# Antibody Fv mutations against ribosomal protein uS19c

The target is small ribosomal subunit protein uS19c.

Target sequence: MTRSLKKGPFVADHLLKKIEDLNLKKEKKIIITWSRASTIVPTMIGHTIAVYNGQEHLPIYITDRMIGHKLGEFAPTRNFRGHTKSDKKSRR

Starting Fv, numbered sequentially along each chain: VH: EVQLVQSGAEVKKPGSSVKVSCKASGYTFTHSYMHWVRQAPGQGLEWIGEILTNSGRAKYNQKFKDRATLTVDKSTSTAYMELSSLRSEDTAVYYCARTNTIDVITSPDVWGQGTLVTVSS VL: DIQMTQSPSSVSASVGDRVTITCKASQSVGDKRAWYQQKPGKSPKLLIYKGNNLQSGVPSRFSDSGSGTDFTLTISSLQPEDFATYFCQQDKSGTTTFGGGTKVEIK

Folding the sequences together gives this model.
């Protein structure tokens, strides 16, 4: 509670450091993160951030419209792939 | 191939509501924004709002904020736009259009065929 | 909101002419801009996105140039199929705004 009252949106420290380093170098390399809870902030615009979804890191190209959203909102945690796989699991 | 197919034309009375559907195919529905844009006869394009299809989080043009509702059904890959308290000036063709969130194309690149909504007494 | 003023509202030109359509933004949109073509009875078609990137299948006679506040769509040699209305669009402000449109008529 106290920390959230004194700070802006959450961004994981290692993610913010990676973005700042790349911005300083004026590079656009893919940034890999597990931090689904990090809020998209303006310094991230134009970067591709690959966000973990439970199985893979999904690359998300960061745009202005995404500011204020959390990274996890763009990396769905599960997709239904079809009935055949579900049928086999459900028959246990 | 990527397609957006919209529901058919509607004739509505003033004060009623309309709900237009937009069914997506040929891509991963949850990796997108769905935009809604309307065009009155002989007029330009007017953005209504957008919805992030994975989370259902929507953002609206302030003009429509009190009357428009954007929703999605992920199980059918379908987006919906509902407009309430209809008036004659709401007569327009309503388009859905998507932006892929995993692509560098940052502007709506695939559009539905449009749905004519006519509001008359 | 970023307001978009598009000019001219219409232009009449001959096949082979160079046509320019301008768009002014009330503040800089950088490269967060696009151009659309719309033929009568059809949905808008994306021509150019993110500055001067041509969408797949769009002829090279279409181009974007200028600054984030004053930018131009150029059709270098007008073809009969280019009869249409053109719209500029911005997506920098977190909302989407379109210009008023320019109708290109073939003489």
């Amino acid at each position: 509670m106290t920390r959230s009252l004194k700070k802006g949106p959450f961004v994981a420290d290692h993610l913010l450091k990676k973005i700042e380093d790349l911005n300083l170098k004026k590079e656009k390399k893919i940034i890999i993160t597990w931090s689904r809870a990090s809020t998209i902030v303006p310094t991230m615009i134009g970067h591709t951030i690959a966000v973990y979804n439970g199985q893979e890191h999904l690359p998300i190209y960061i745009t202005d419209r995404m500011i204020g959203h959390k990274l996890g909102e763009f990396a769905p945690t599960r997709n239904f792939r079809g009935h055949t796989k579900s049928d086999k699991k459900s028959r246990r | 191939e990527v397609q957006l197919v919209q529901s058919g034309a509607e004739v509505k009375k003033p004060g009623s509501s309309v709900k237009v559907s937009c069914k997506a195919s040929g891509y991963t529905f949850t990796h997108s924004y769905m935009h809604w844009v309307r065009q009155a006869p002989g007029q330009g394009l007017e953005w209504i709002g957008e919805i992030l299809t994975n989370s259902g989080r929507a953002k609206y043009n302030q003009k429509f904020k009190d009357r428009a509702t954007l929703t999605v059904d992920k199980s059918t890959s379908t987006a919906y736009m509902e407009l309430s308290s209809l008036r004659s000036e709401d007569t327009a063709v309503y388009y859905c259009a998507r932006t892929n969130t995993i692509d560098v194309i940052t502007s709506p690149d695939v559009w539905g065929q449009g749905t004519l909504v006519t509001v008359s007494s | 909101d970023i307001q978009m003023t598009q000019s001219p509202s219409s232009v009449s030109a001959s096949v082979g002419d160079r046509v320019t359509i301008t768009c002014k933004a009330s503040q800089s949109v950088g490269d967060k801009r696009a151009w659309y073509q719309q033929k009568p009875g059809k949905s808008p078609k994306l021509l150019i996105y993110k500055g001067n990137n041509l969408q797949s299948g769009v002829p090279s006679r279409f181009s974007d140039s200028g600054s984030g506040t004053d930018f131009t769509l150029t059709i270098s040699s007008l073809q009969p199929e280019d009869f249409a209305t053109y719209f500029c669009q911005q997506d920098k402000s977190g909302t989407t705004t379109f210009g008023g449109g320019t109708k290109v008529e073939i003489k």

All structures and outcomes here are computed predictions rather than measurements, and real binding may differ.

## Heavy-chain E50L and I102V

Heavy-chain Glu50 forms a salt bridge with target Arg65, and heavy-chain Ile102 rests against target Leu58. What happens with E50L and I102V?

Predicted affinity falls sharply, and the starting design remains the parent. The candidate cannot be placed reliably on the target. Leucine cannot pair with arginine's charge, a likely cause, although the two mutations are not separated.

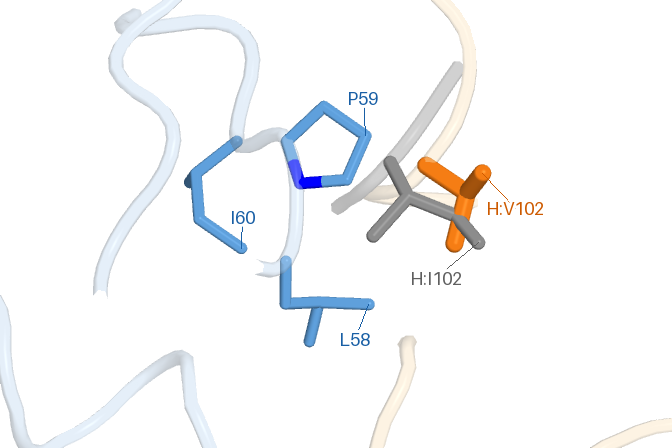
Heavy-chain I102V is overlaid on the parent's pose, with the old side chain gray, the new one orange, and target Leu58, Pro59 and Ile60 blue. In every panel, a dashed line is a polar contact in that particular model; the text follows the consensus of the predictions, so the two can differ.

## Heavy-chain T30V and R57H, light-chain K92T

Heavy-chain Thr30 touches target Pro76, while heavy-chain Arg57 hydrogen-bonds to target Gly68 and His69 and pairs with Glu73. Light-chain Lys92 pairs with target Asp64. How do T30V, R57H and K92T fare?

The combination is computed to be highly unfavorable and is dropped. No dependable binding geometry emerges, perhaps because two acidic target residues lose positive partners at once.

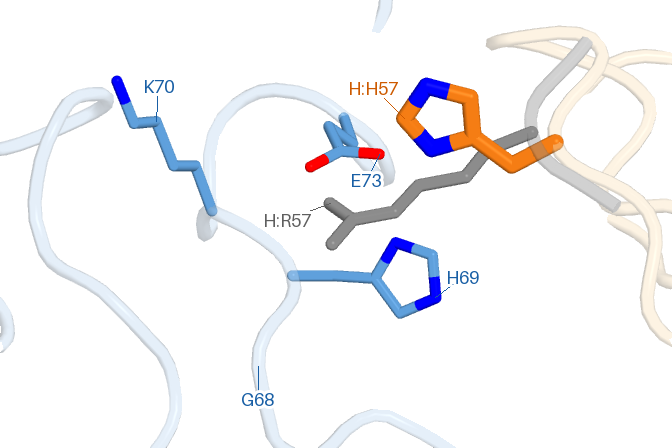
Heavy-chain R57H is shown with target Gly68, His69 and Glu73.

## Heavy-chain T28I and R57Y

Heavy-chain Thr28 grazes target Asn79, and heavy-chain Arg57 engages target Gly68, His69 and Glu73. What follows from T28I and R57Y?

This candidate is inferior by the score, so the parent stays. Ile28 makes no lasting contact, and Tyr57 lies against target His69 without arginine's hydrogen bonds or salt bridge. Other binder residues lose packing with target Asp64, Met66 and Glu73. An uncharged ring probably cannot sustain the polar network.

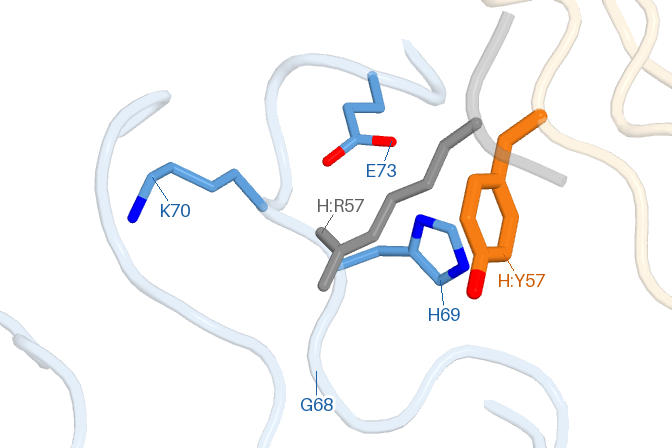
Heavy-chain R57Y appears beside target Gly68, His69 and Glu73.

## Heavy-chain H31F, E50D and N54R

In the heavy chain, His31 touches target Leu58 and Pro76, Glu50 pairs with target Arg65, and Asn54 meets target Pro76 and hydrogen-bonds to the Glu73 backbone. What do H31F, E50D and N54R do?

They are computed to be strongly unfavorable and are discarded. Aspartate keeps the charge but may be too short for its partner. With no trustworthy complex to inspect, the other mutations remain suspects too.

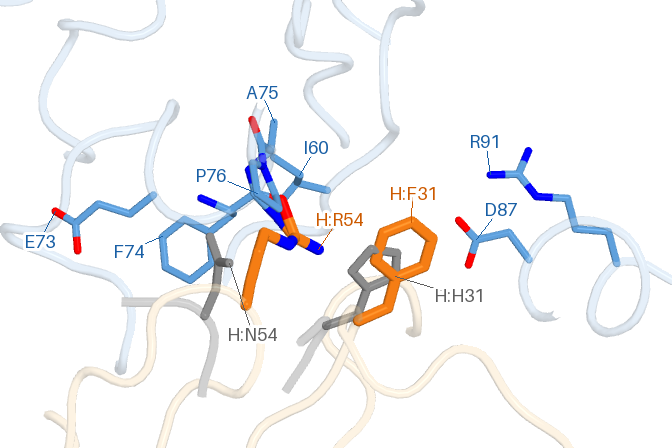
Heavy-chain N54R and H31F are drawn with target Ile60, Glu73, Phe74 and Pro76.

## Heavy-chain E50W

Heavy-chain Glu50 both packs and pairs with target Arg65. What is the effect of E50W alone?

Predicted affinity falls steeply, leaving the parent in place. The Fv finds no convincing position on the target. This single mutation shows that the site is sensitive, presumably to lost charge, added bulk or both.

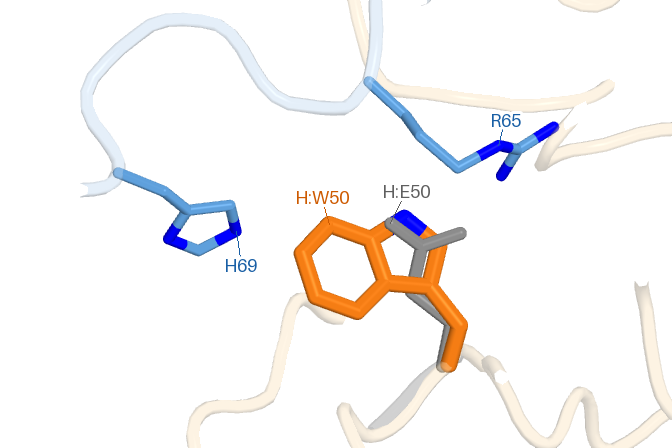
Heavy-chain E50W is overlaid on the parent's pose near target Arg65 and His69.

## Heavy-chain V104T, light-chain S93R

Heavy-chain Val104 leans on target Tyr61, while light-chain Ser93 has no consistent partner. How does a candidate with V104T and S93R compare?

It is superior by the score and becomes the parent. Thr104, similar in shape to valine, keeps the packing, and Arg93 adds a backbone hydrogen bond to target Asp64. That bond may explain the gain, though neither mutation is tested alone.

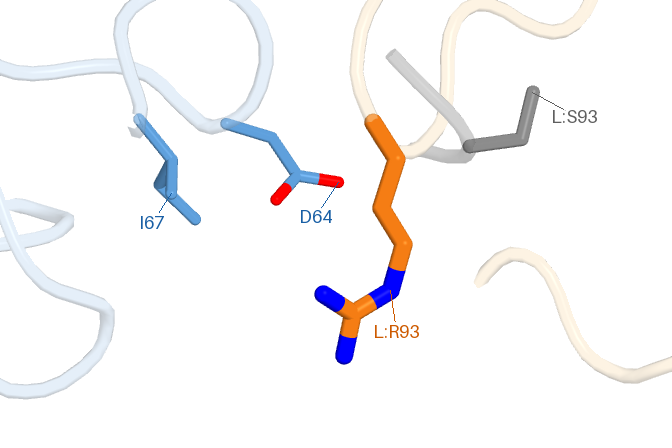
Light-chain S93R is shown with target Asp64 and Ile67.

## Heavy-chain I102A and T104E, light-chain R93N

Heavy-chain Ile102 now skims target Pro59 and Ile60, heavy-chain Thr104 touches target Tyr61, and light-chain Arg93 bonds to target Asp64. What comes of I102A, T104E and R93N?

Predicted affinity is essentially unchanged, and the parent is retained. Ala102 stays peripheral, Glu104 keeps the packing, and Asn93 preserves the backbone bond, which apparently does not require arginine. Heavy-chain His31 gains a hydrogen bond to target Pro59, possibly balancing packing lost at target Leu58, Met66 and Phe74.

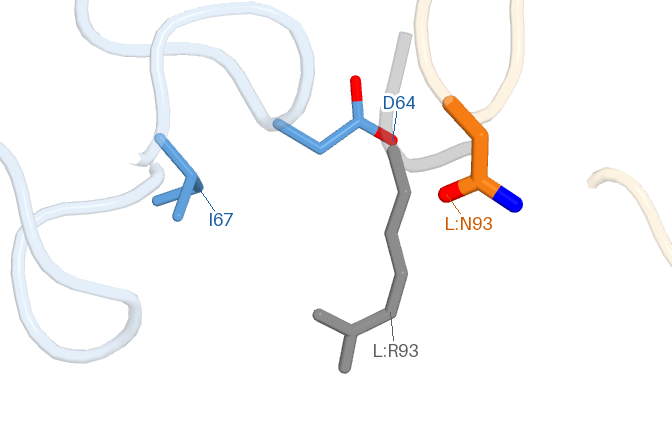
Light-chain R93N appears beside target Asp64 and Ile67.

## Heavy-chain H31R and L52V, light-chain G51A

Heavy-chain His31 contacts target Leu58 and Pro76, and heavy-chain Leu52 contacts target Glu73 and Phe74. Light-chain Gly51 has no stable target contact. Where do H31R, L52V and G51A lead?

Predicted affinity rises, and all three are carried forward. Arg31 keeps histidine's packing and hydrogen-bonds to the target's Pro59 backbone. Val52 retains target Phe74, while Ala51 remains unengaged. Heavy-chain Lys59 and light-chain Thr96 also gain hydrogen bonds to target Arg65. Arginine's reach plausibly helps, but the credit belongs to the set.

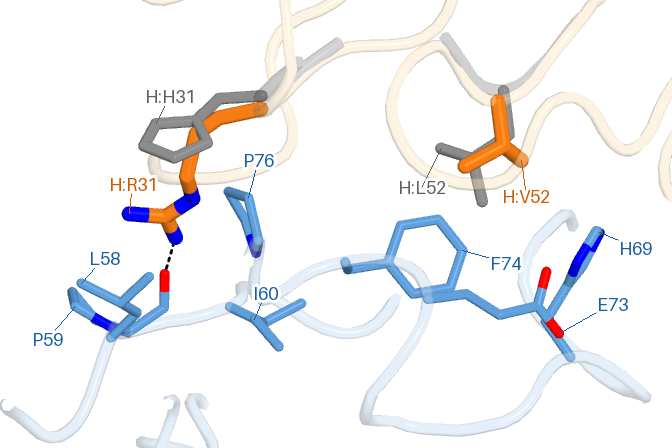
Heavy-chain H31R and L52V are drawn with target Leu58, Pro59, Glu73, Phe74 and Pro76.

## Heavy-chain T101Y, light-chain K92Y

Heavy-chain Thr101 bonds backbone to backbone with target Tyr61 and nestles against Met66 and Phe74. Light-chain Lys92 now only brushes target Asp64. How are T101Y and K92Y received?

The pair is computed to be unfavorable and is not kept. Tyr101 preserves threonine's contacts and adds a hydrogen bond to the target's Phe74 backbone, while Tyr92 remains marginal. Heavy-chain Arg57, however, loses its bond to target Gly68. The large ring at position 101 may disturb the surrounding fit.

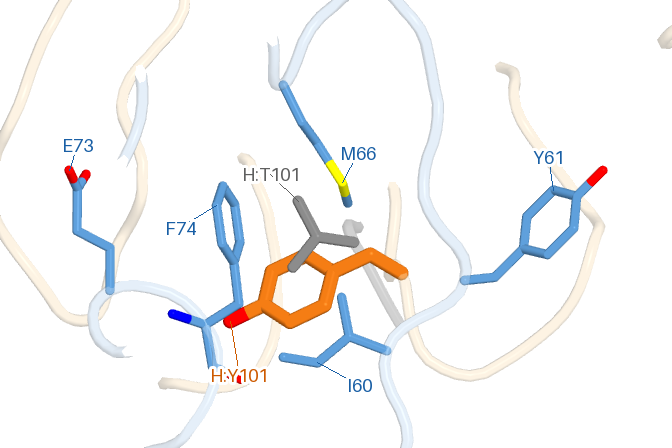
Heavy-chain T101Y is shown with target Tyr61, Met66 and Phe74.

## Heavy-chain R31K, E50R and N54I

Heavy-chain Arg31 and Asn54 hydrogen-bond to the target backbone at Pro59 and Glu73, respectively, and heavy-chain Glu50 pairs with target Arg65. What results from R31K, E50R and N54I?

The candidate is far inferior by the score and is set aside. Its placement is too uncertain to assign contacts. Arg50 would probably repel target Arg65, and isoleucine has no side-chain hydrogen-bonding group, so several penalties may combine.

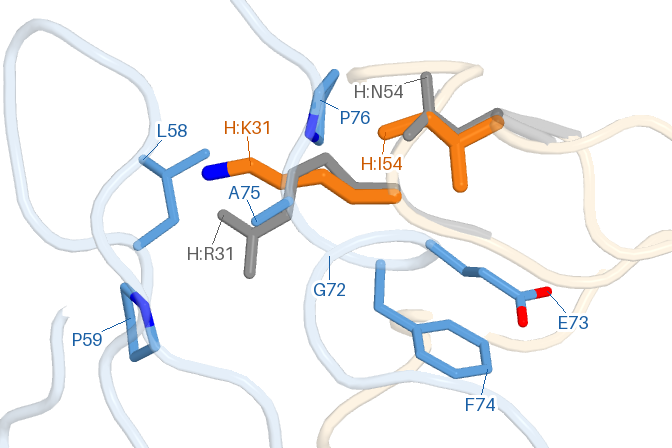
Heavy-chain N54I and R31K are overlaid on the parent's pose near target Leu58, Pro59, Glu73 and Pro76.

## Light-chain K92Y

Light-chain Lys92 makes only glancing contact with target Asp64. What does K92Y do by itself?

It is computed to be about neutral, and the parent stands. Tyrosine touches the same residue just as lightly. This points to heavy-chain T101Y as the likely liability in the earlier pair.

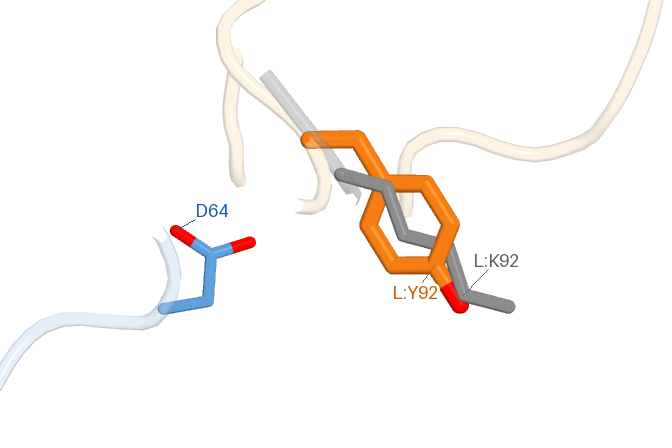
Light-chain K92Y appears beside target Asp64.

## Heavy-chain R31N

Heavy-chain Arg31, in CDR-H1, lies against target Leu58 and Pro76 and bonds to the Pro59 backbone. How does R31N perform?

Predicted affinity falls a long way, so arginine stays. Asn31 merely grazes target Leu58, Phe74 and Pro76. Although polar, it seems too short to supply either the hydrogen bond or the packing.

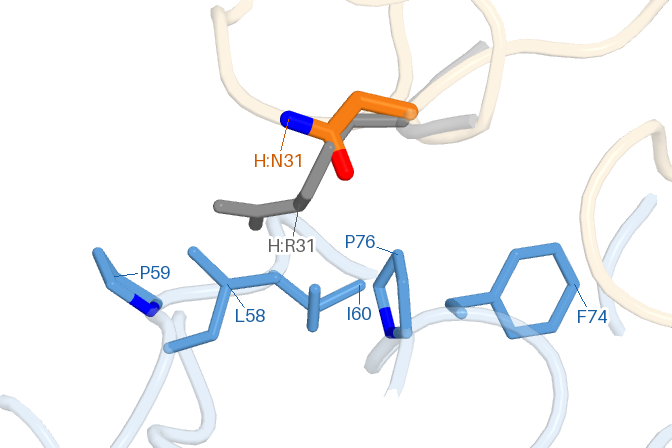
Heavy-chain R31N is drawn with target Leu58, Pro59, Phe74 and Pro76.

## Heavy-chain R31L

The target residues that heavy-chain Arg31 meets, Leu58, Pro59 and Pro76, have nonpolar side chains. What happens with R31L?

The mutation is computed to be very unfavorable and is rejected. Leu31 holds on to target Pro76 only. Hydrophobicity alone appears insufficient at a site where arginine offers both length and a hydrogen-bond donor.

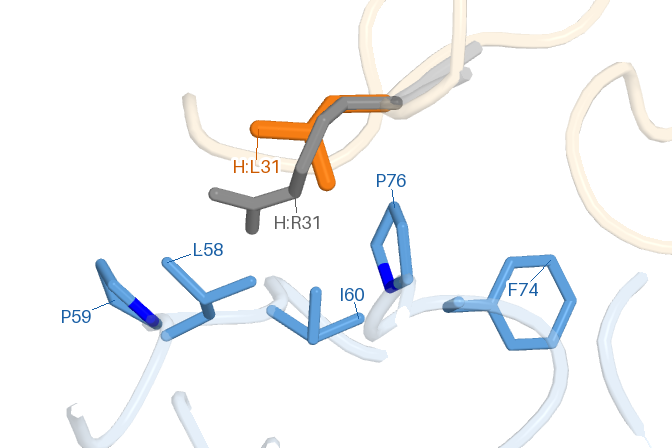
Heavy-chain R31L is shown with target Leu58, Pro59 and Pro76.

## Heavy-chain T101I and I102P, light-chain R93S

Heavy-chain Thr101 engages target Tyr61, Met66 and Phe74, and heavy-chain Ile102 skims target Pro59 and Tyr61. Light-chain Arg93 has a backbone bond to target Asp64. What do T101I, I102P and R93S bring?

By the score, the candidate is far inferior, and the parent continues. Ser93 loses the bond and Pro102 remains peripheral, yet Ile101 keeps threonine's contacts and adds target Ile60, and light-chain Lys32 gains a salt bridge to target Asp64. These contacts do not explain so large a drop, though proline might strain CDR-H3.

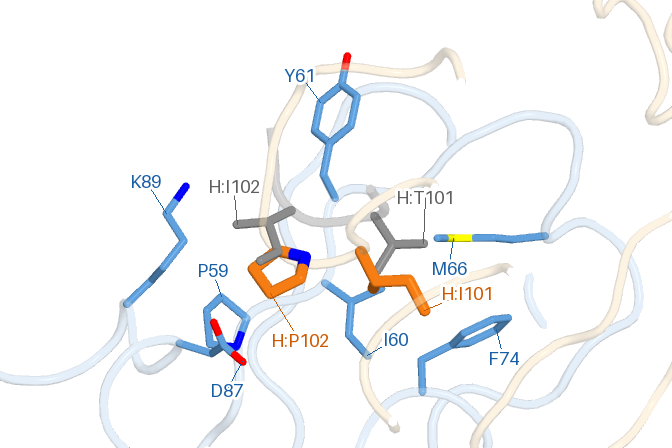
Heavy-chain T101I and I102P appear with target Pro59, Ile60, Tyr61, Met66 and Phe74.

## Heavy-chain R31L, light-chain T96E

Heavy-chain Arg31 spans target Leu58, Pro59 and Pro76, while light-chain Thr96 hydrogen-bonds to target Arg65. How does R31L fare alongside T96E?

Predicted affinity falls, though less than with R31L alone, and neither mutation is kept. Leu31 again packs only against target Pro76. Glu96 forms a salt bridge with target Arg65, which also gains a backbone hydrogen bond from heavy-chain Thr106. The extra acid probably offsets part of the loss.

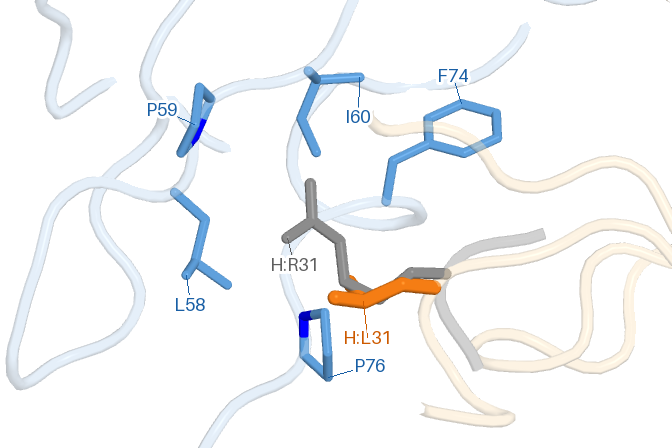
Heavy-chain R31L is drawn beside target Leu58, Pro59 and Pro76.

## Heavy-chain Y33F

Heavy-chain Tyr33 sits against target Arg65, Met66 and Phe74. What is the effect of Y33F, which removes its hydroxyl?

The mutation is computed to be favorable, making this candidate the parent. Phe33 keeps the same packing. Heavy-chain Thr106 trades contact with target Tyr61 for a backbone bond to target Arg65, while light-chain Thr96 loses its bond to that arginine. Tyrosine's original hydrogen bond to target His69 is already absent before this mutation, so removing the hydroxyl may avoid burying an unpaired polar group.

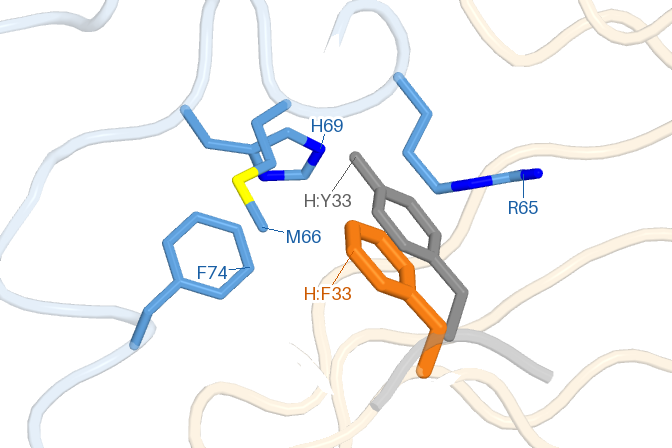
Heavy-chain Y33F is shown with target Arg65, Met66, His69 and Phe74.

## Heavy-chain R57K, light-chain K32R and R93Q

Heavy-chain Arg57 engages target Gly68, His69 and Glu73. Light-chain Lys32 touches target Asp64, to which light-chain Arg93 now makes both a salt bridge and a backbone bond while resting on target Ile67. What follows from R57K, K32R and R93Q?

Predicted affinity holds roughly level, and the parent is kept. Lys57 preserves the salt bridge to target Glu73 but loses the other partners, and Gln93 makes only faint contact. Arg32 takes up a salt bridge with target Asp64, which may compensate.

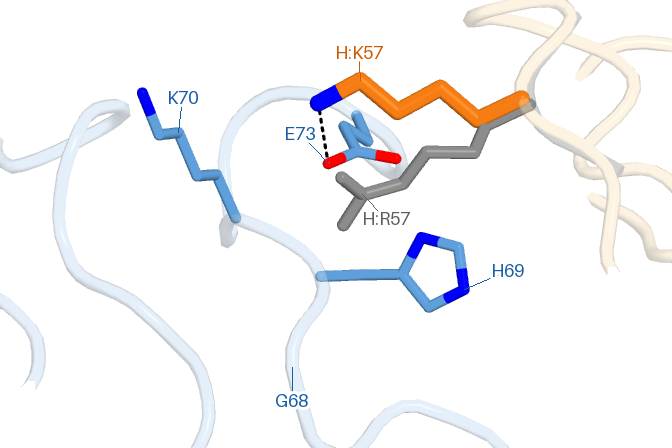
Heavy-chain R57K appears beside target Gly68, His69 and Glu73.

## The final design and what the target favors

The best design carries heavy-chain H31R, Y33F, L52V and V104T with light-chain G51A and S93R. It is far superior to the start by the score, and its interface is predicted with confidence.

Final sequence: VH: EVQLVQSGAEVKKPGSSVKVSCKASGYTFTRSFMHWVRQAPGQGLEWIGEIVTNSGRAKYNQKFKDRATLTVDKSTSTAYMELSSLRSEDTAVYYCARTNTIDTITSPDVWGQGTLVTVSS VL: DIQMTQSPSSVSASVGDRVTITCKASQSVGDKRAWYQQKPGKSPKLLIYKANNLQSGVPSRFSDSGSGTDFTLTISSLQPEDFATYFCQQDKRGTTTFGGGTKVEIK

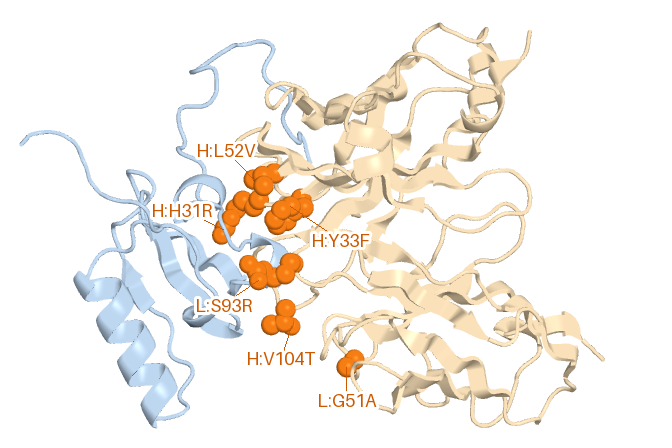
The final complex shows the target in pale blue, the binder in pale orange and the side chains that differ from the start as orange spheres.

The predictions favor complementary charges around a compact hydrophobic patch. Target Arg65 takes acidic partners, heavy-chain Glu50 and light-chain Asp91. Target Glu73 suits a basic residue at heavy-chain position 57, supported by hydrogen bonds from heavy-chain Asn54 and Ser55. Target Asp64 suits a basic residue at light-chain position 93, or perhaps 32.

Against target Met66 and Phe74, the predictions favor heavy-chain Phe33 and a small heavy-chain Thr101, whose backbone pairs with target Tyr61. Heavy-chain position 31 does best with arginine, which reaches both target Pro76 and the Pro59 backbone. Light-chain position 92 and heavy-chain position 104 appear more tolerant.

The predictions argue against replacing heavy-chain Glu50 or shortening heavy-chain Arg31. Less certainly, because these mutations come in combinations, they also disfavor removing the charge at heavy-chain position 57, enlarging 101 or placing proline at 102.